# Fitting a nanobody to a nitrate reductase

The starting design is a nanobody that rests all three of its binding loops on nitrate reductase from Diacronema lutheri. The target sequence may cover just one domain of the enzyme.

Target: MIQLGKANGAARAELARVRDAVEAKLPASGEWADVAVMVNQIECKEPGCAPIETVISLLVIGAPRKAKVFKPVAEVTEADVDAVVLELLRIGAPAS

Starting nanobody: QVQLQESGGGLVQAGGSLRLSCAASGNLSNVILMGWYRQAPGKEREFVAGIFRAGSTIYADSVKGRFTISRDNAKNTVYLQMNSLKPEDTAVYYCAVAKLLSAASLDVYHYWGQGTQVTVSS

Here is the predicted structure of the unmutated complex.
């Protein structure tokens, strides 16, 4: 994973903003305080993808669950966060 | 356990409106989202709309701009206002609560209502 804007105070603040927005969608107490939310930017060089993408990860038993927002972290909106949380928690399509 | 009671379904002409209600009771700790799914005959159940515990809302693309979800926290009740209804909106609508069972594995359990029929005639 390639991260752009590392060590930049403004970029670091935007990563924290998105992390905090994700955390706000989760329950605030009990075992939920231990859920690790990670937010990174990556560069995508493939044709047709956005040059800078935001990856949001939740740590779970086994491999982390990941979802992408195809825009730089500074452009990530609350609607993007809501969609990501739905995907990461698999709420939008019930398990049969 | 969580119990869900839906109301407000029925028959309506295309272009019309309906408002669904869902009252939730029981153990609502660790609820992440309350919302609505629908299932038309011969199709898989699909997500329609949800409201997160923090209050933000999310919609399936097929209903954006026509449906509005809202919540009354004092009554643990969510509402789905359905406007500009189309025949393709015909389905059994299910209220659902998504509740986290384990933070370590992020296991989410869905509680379902019995469903309410919405029929949109042309």
């Amino acid at each position: 994973m390639i991260q752009l804007g590392k060590a930049n105070g403004a970029a670091r603040a935007e990563l924290a903003r998105v992390r905090d927005a994700v955390e706000a969608k989760l329950p605030a107490s009990g075992e939920w305080a231990d859920v690790a939310v990670m937010v990174n930017q990556i560069e995508c060089k493939e044709p047709g993808c956005a040059p800078i993408e935001t990856v949001i990860s939740l740590l779970v038993i086994g491999a982390p669950r990941k979802a992408k927002v195809f825009k730089p972290v500074a452009e990530v909106t609350e609607a993007d966060v809501d969609a990501v949380v739905l995907e990461l928690l698999r709420i939008g399509a019930p398990a049969s | 356990q969580v119990q869900l009671q839906e109301s407000g379904g029925g028959l309506v002409q295309a272009g019309g409106s309906l408002r669904l209600s869902c009252a939730a009771s029981g153990n609502l700790s660790n609820v992440i989202l309350m919302g609505w799914y629908r299932q038309a005959p011969g199709k898989e159940r699909e997500f329609v709309a949800g409201i997160f515990r923090a209050g933000s809302t999310i919609y399936a693309d097929s209903v954006k701009g026509r449906f509005t979800i809202s919540r009354d926290n004092a009554k643990n009740t969510v509402y789905l206002q359905m406007n500009s209804l189309k025949p393709e909106d015909t389905a059994v609508y299910y209220c659902a609560v998504a509740k986290l069972l384990s933070a370590a594995s992020l296991d989410v359990y869905h509680y379902w209502g019995q469903g309410t029929q919405v029929t949109v005639s042309s």

CDR1 lies against the target's W32, L89 and I91, while CDR2 meets the helical residues K25, D82 and V85. CDR3 reaches from target W32 to V60 and R65, and the framework touches L86 and I91. Numbering is sequential along each chain and follows no antibody scheme.

None of these nanobodies has been made or assayed, so every structure and outcome is a prediction. Each variant builds on the best design so far, and its substitutions carry forward only if the modelled interface improves.

## The tip of CDR3

What does S102A do to a binder serine that only grazes target E31?

Result: The modelled interface is essentially unchanged. Alanine brushes target E31 and W32, suggesting that the hydroxyl contributes little in this setting.

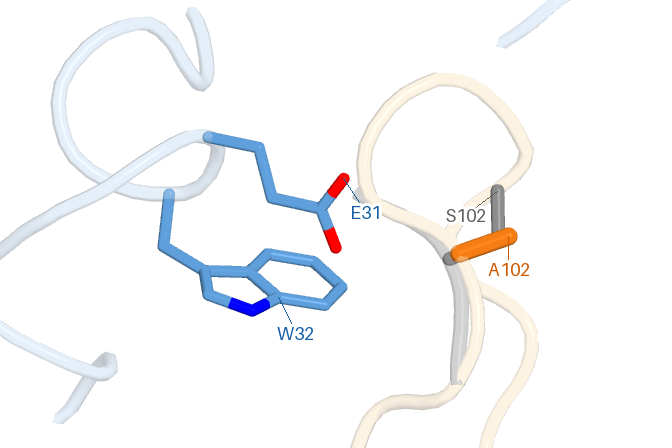
S102A beside target E31 and W32, with the old side chain in gray, the new one in orange and target residues in blue. Dashes in these pictures mark polar contacts in a single prediction; the text counts only contacts that most of the models share.

Binder A104 rests on target I61, and their backbones share a hydrogen bond. What happens when A104G removes its methyl group?

Result: The modelled interface holds steady. Glycine gives up the packing but keeps the hydrogen bond, which needs no side chain.

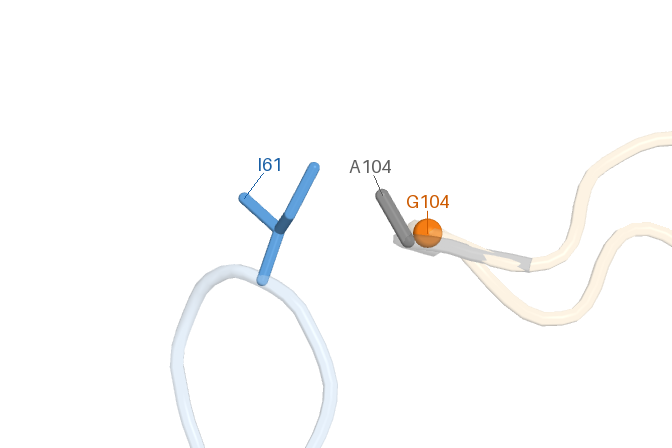
A104G next to target I61.

## CDR2 and its neighbouring loops

Binder A54 sits just within reach of target A24. How does A54D, which adds a negative charge, fare?

Result: The modelled interface improves, and A54D is carried forward. Aspartate packs against target A24 and forms a salt bridge with K25. That attraction probably outweighs repulsion from the target's nearby E78.

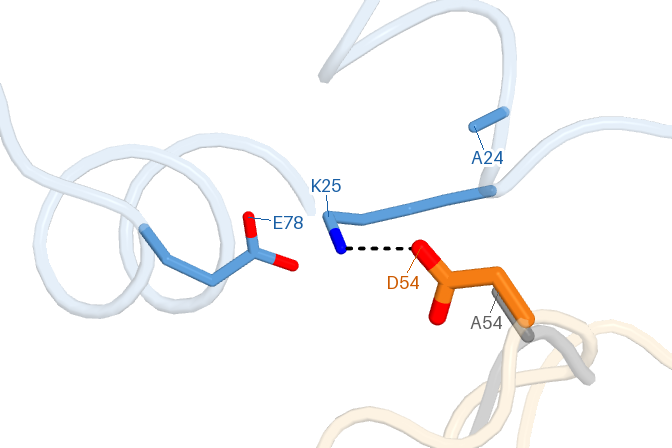
A54D among target A24, K25 and E78.

Binder I58 touches target D82, A83 and L86, while A103 meets E31 and W32, and H110 leans on I91. What comes of I58V/A103P/H110I?

Result: There is no appreciable change in the modelled interface. Valine keeps target D82 and L86, proline keeps W32, and isoleucine only skims I91. The lost contacts may be minor, though opposing effects could also cancel.

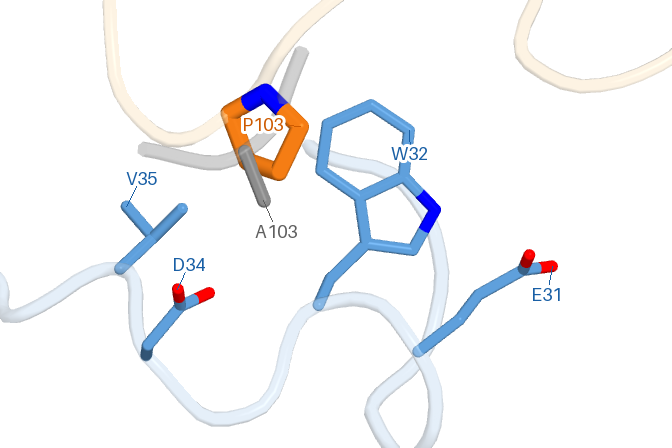
A103P with target E31, W32, D34 and V35.

The ring of binder F52 nestles among target K25, D82, V85 and L86. What follows from F52T?

Result: The modelled interface deteriorates sharply, and the nanobody can no longer be placed reliably. Threonine is probably too small and polar to replace a ring that spans two target helices.

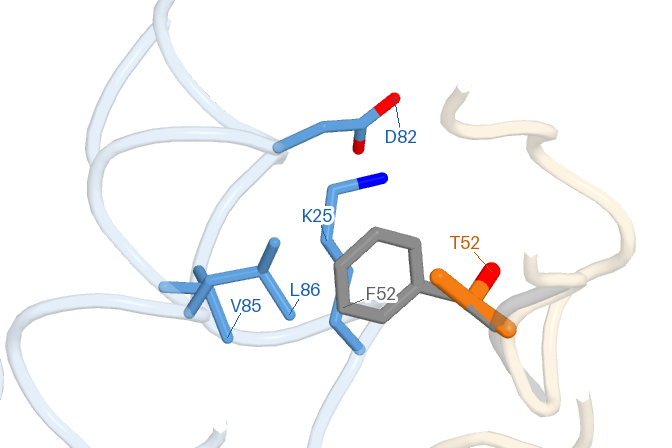
F52T overlaid on the earlier design's pose, with target K25, D82, V85 and L86.

Binder N30 contacts target P27 and W32, S56 hydrogen-bonds to K25 and D82, and V108 touches I91. What is the effect of N30T/S56R/V108F?

Result: The modelled interface deteriorates greatly. Arginine makes salt bridges with target E78 and D82 but also approaches the positive K25. Threonine retains only P27, phenylalanine meets L89, and binder A104 loses its hold on I61. Repulsion from K25 may contribute, but no substitution can be singled out.

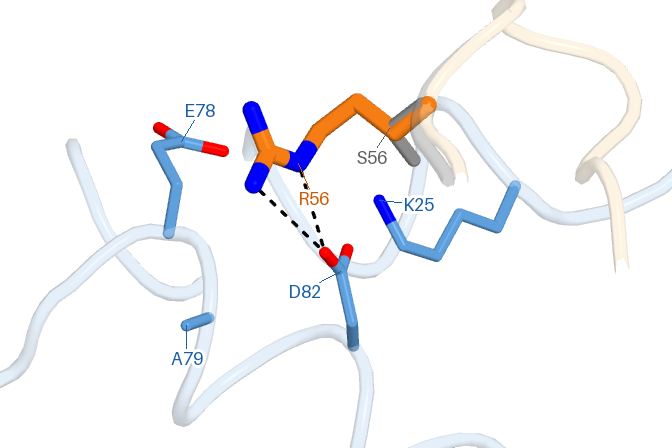
S56R near target K25, E78 and D82.

## CDR3 at target E31 and W32

Binder L100 lies on target P27 and W32, L101 grazes W32, and A104 holds I61. How does the loop respond to L100V/L101P/A104V?

Result: This time the modelled interface improves, and all three substitutions join A54D. The V100 backbone hydrogen-bonds to target W32, while P101 stays peripheral. V104 trades I61 for packing and a backbone hydrogen bond with target E31, which also bonds to binder S102. The loop seems to settle into a better arrangement, perhaps stiffened by proline, though this variant cannot apportion the credit.

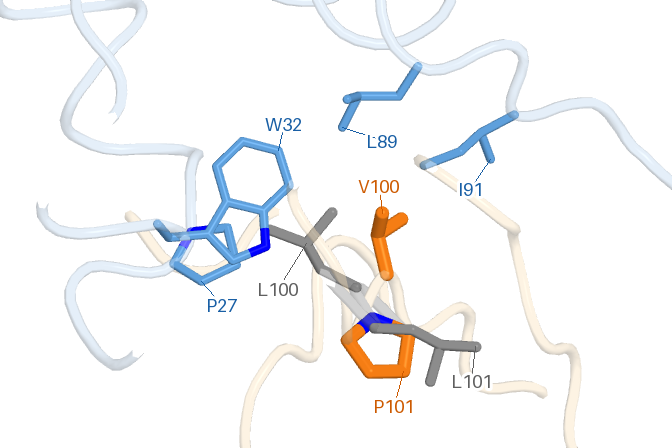
L100V and L101P with target P27, W32, L89 and I91.

## Around the target's helices and P27

Binder I58 now makes only glancing contact with target L86. Does I58D make a difference?

Result: The modelled interface deteriorates. Aspartate finds no lasting partner, and its charge may be unwelcome near the target's hydrophobic L86 and acidic D82. That would fit the earlier tolerance of valine here.

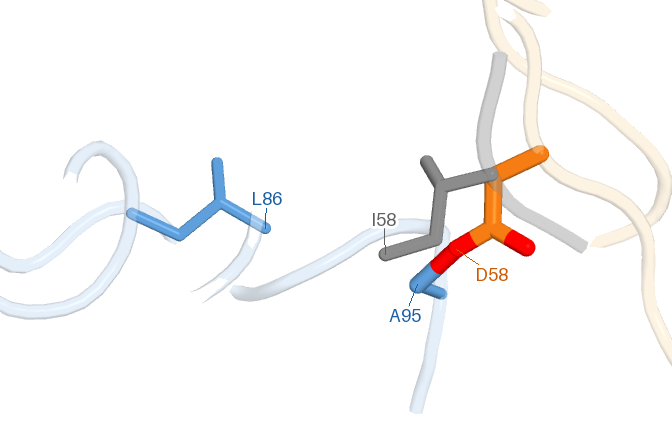
I58D with target L86 and A95.

Binder D54 lies against target A24 and pairs with the charge of K25. What if D54S makes it neutral?

Result: A large deterioration of the modelled interface follows. Serine still touches A24 and hydrogen-bonds to K25, but the salt bridge is gone. Since both alanine and serine trail aspartate, the charge is the likely advantage.

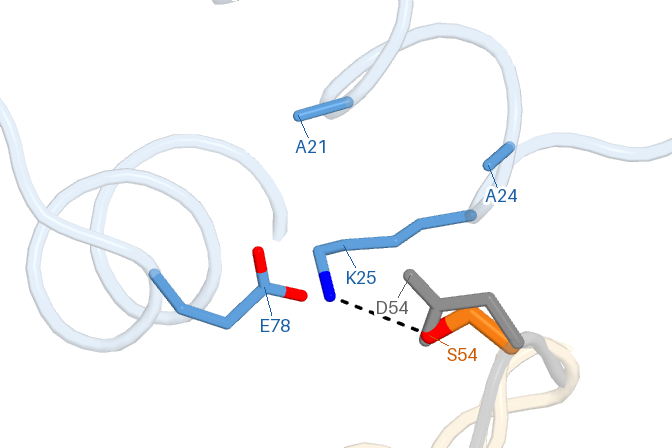
D54S beside target A21, A24, K25 and E78.

Binder I32 fits among target P27, L89 and I91. Where does I32S lead?

Result: The modelled interface deteriorates. Serine hardly reaches these residues, and binder R53 loses its packing against target K25 and L26. New contacts from binder L33 and Y37 to I91 apparently cannot make up for an underfilled hydrophobic patch.

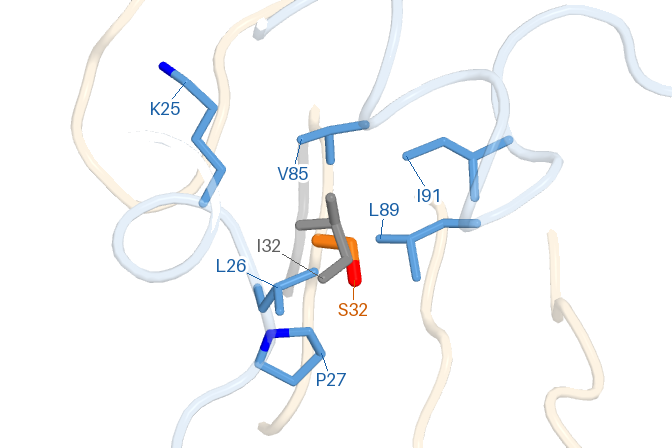
I32S amid target K25, P27, L89 and I91.

Binder V100 meets target W32 through packing and a backbone hydrogen bond. What does restoring leucine with V100L do?

Result: Here the modelled interface deteriorates. Leucine reaches target P27, W32 and L89, but the hydrogen bond disappears and binder I32 loses L89 and I91. The longer side chain may crowd its neighbour. This reversal suggests that valine contributes to the earlier gain in CDR3.

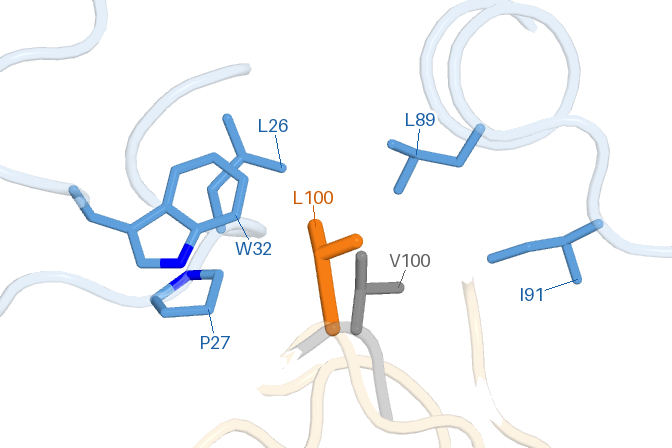
V100L with target P27, W32, L89 and I91.

Binder F52 still sits against target K25, D82, V85 and L86. How does F52A turn out?

Result: The modelled interface deteriorates severely, with no dependable placement of the nanobody. Alanine is nonpolar yet fares much as threonine does, which points to the lost ring as the cause.

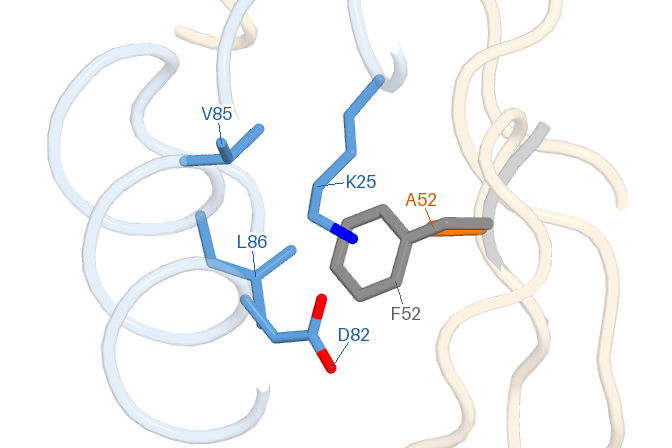
F52A superimposed on the earlier design's pose, with target K25, D82, V85 and L86.

Binder T57 lies at the fringe of target D82. What does a large aromatic side chain do here, in T57Y?

Result: The modelled interface deteriorates. Tyrosine makes the same faint contact with D82, so the contacts do not explain the loss.

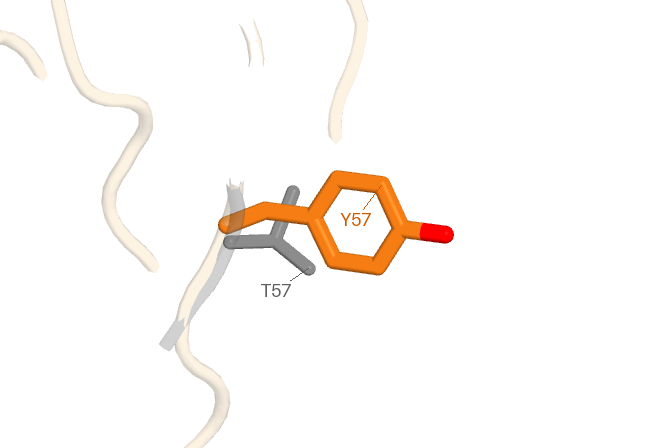
T57Y, with no target residue close enough to be drawn.

## CDR1 and the loops beside it

Binder I32 touches target P27, L89 and I91. A103 rests on E31 and W32, with a backbone hydrogen bond to E31, and H110 grazes G92. What happens with I32L/A103E/H110I?

Result: The modelled interface deteriorates markedly. Leucine exchanges target I91 for L26, and I110 picks up I91. E103 keeps only faint contact, and the hydrogen bonds from binder positions 100, 102 and 103 vanish. Repulsion between glutamate and target E31 is plausible, although it is not tested alone.

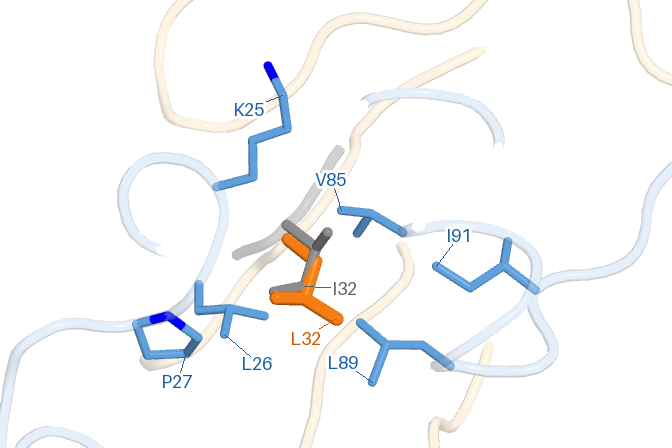
I32L among target L26, P27, L89 and I91.

Binder R53 lies along target K25 and L26 and hydrogen-bonds to the L26 backbone. V104 engages target E31, and I32 occupies its hydrophobic patch. What does I32W/R53L/V104K bring?

Result: The modelled interface deteriorates steeply, and no trustworthy pose emerges. Tryptophan may overfill the patch, and leucine cannot make arginine's side-chain hydrogen bond, but the three effects cannot be separated.

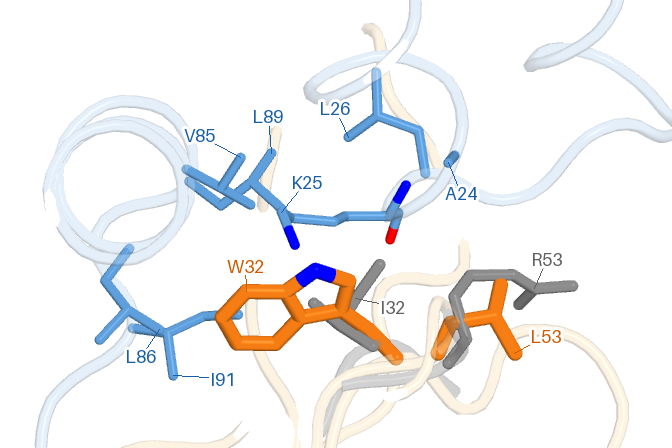
I32W and R53L laid onto the earlier design's pose, with target K25, L26, L89 and I91.

Binder N30 touches target P27, L33 brushes L86, and R53 holds K25 and L26. How does N30Q/L33D/R53M fare?

Result: The modelled interface deteriorates heavily, leaving the nanobody's position uncertain. Possible causes include a new charge near hydrophobic L86 and the loss of arginine's hydrogen bond.

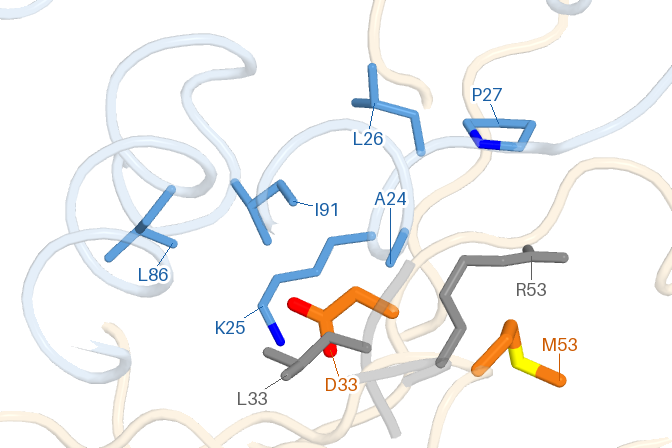
R53M and L33D with target K25, L26, P27, L86 and I91.

What about N30T alone, at the binder position that rests on target P27?

Result: The modelled interface improves, and N30T is kept. Threonine maintains the contact, while binder R53 gains packing against P27 and I58 regains D82. Its branched side chain may subtly reposition the loops. The earlier setback with N30T/S56R/V108F therefore probably stems from the other substitutions, though the background differs.

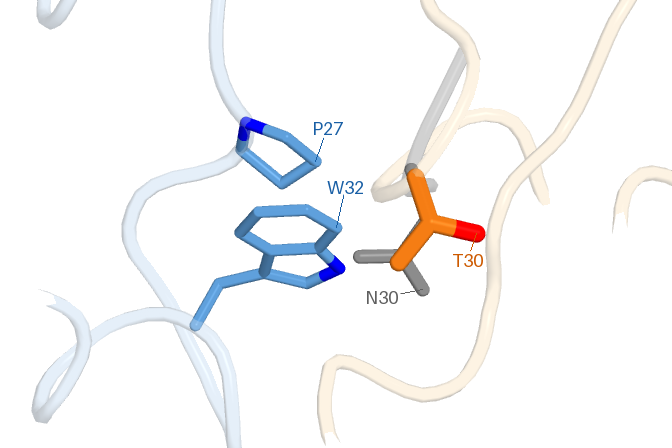
N30T beside target P27 and W32.

Binder T30 now rests on target P27, R53 spans K25 to P27, and V100 holds W32. What is the outcome of T30N/R53S/V100L?

Result: The modelled interface deteriorates substantially. Asparagine keeps P27, but serine scarcely reaches the target and loses the bond to L26. Leucine again forfeits the backbone bond to W32. Both N30 and L100 are disfavored in single comparisons, so the share due to R53S is unclear.

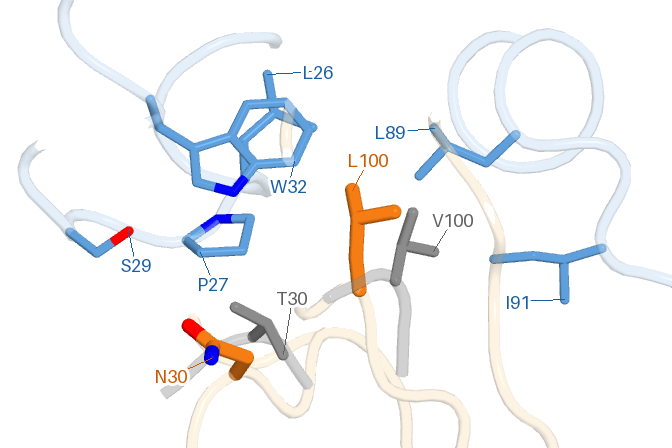
V100L and T30N with target P27, S29, W32 and L89.

## The whole interface

The best design overall carries N30T/A54D/L100V/L101P/A104V. Its modelled interface is greatly improved over the start and is predicted with confidence.

Final nanobody: QVQLQESGGGLVQAGGSLRLSCAASGNLSTVILMGWYRQAPGKEREFVAGIFRDGSTIYADSVKGRFTISRDNAKNTVYLQMNSLKPEDTAVYYCAVAKVPSAVSLDVYHYWGQGTQVTVSS

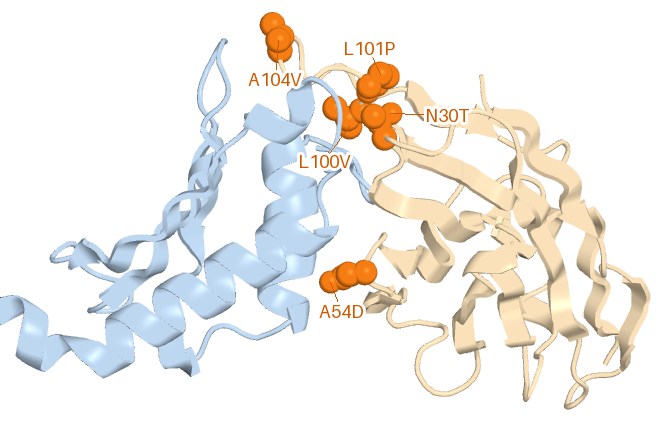
The final complex, with the target in pale blue, the binder in pale orange and side chains that differ from the start as orange spheres.

Against this target, the predictions favor a CDR2 with a large hydrophobic ring at 52, set among target K25, D82, V85 and L86, and a negative charge at 54 to pair with K25. They also support keeping R53 for the target's L26 backbone and a small polar S56 for D82, although these two are only changed alongside other positions.

In CDR1, the preference is for threonine at 30 beside target P27 and a medium-sized hydrophobic isoleucine at 32 among P27, L89 and I91. In CDR3, it is for a compact valine at 100 against target W32, with small residues at 102 to 104 hydrogen-bonding to E31. Binder L106 and V108 add hydrophobic packing around target V60 and I91.

The predictions argue against shrinking binder F52 or I32, neutralizing D54, lengthening V100, or placing aspartate at 58 or tyrosine at 57. More tentatively, they discourage a positive charge facing target K25 or a negative one facing E31.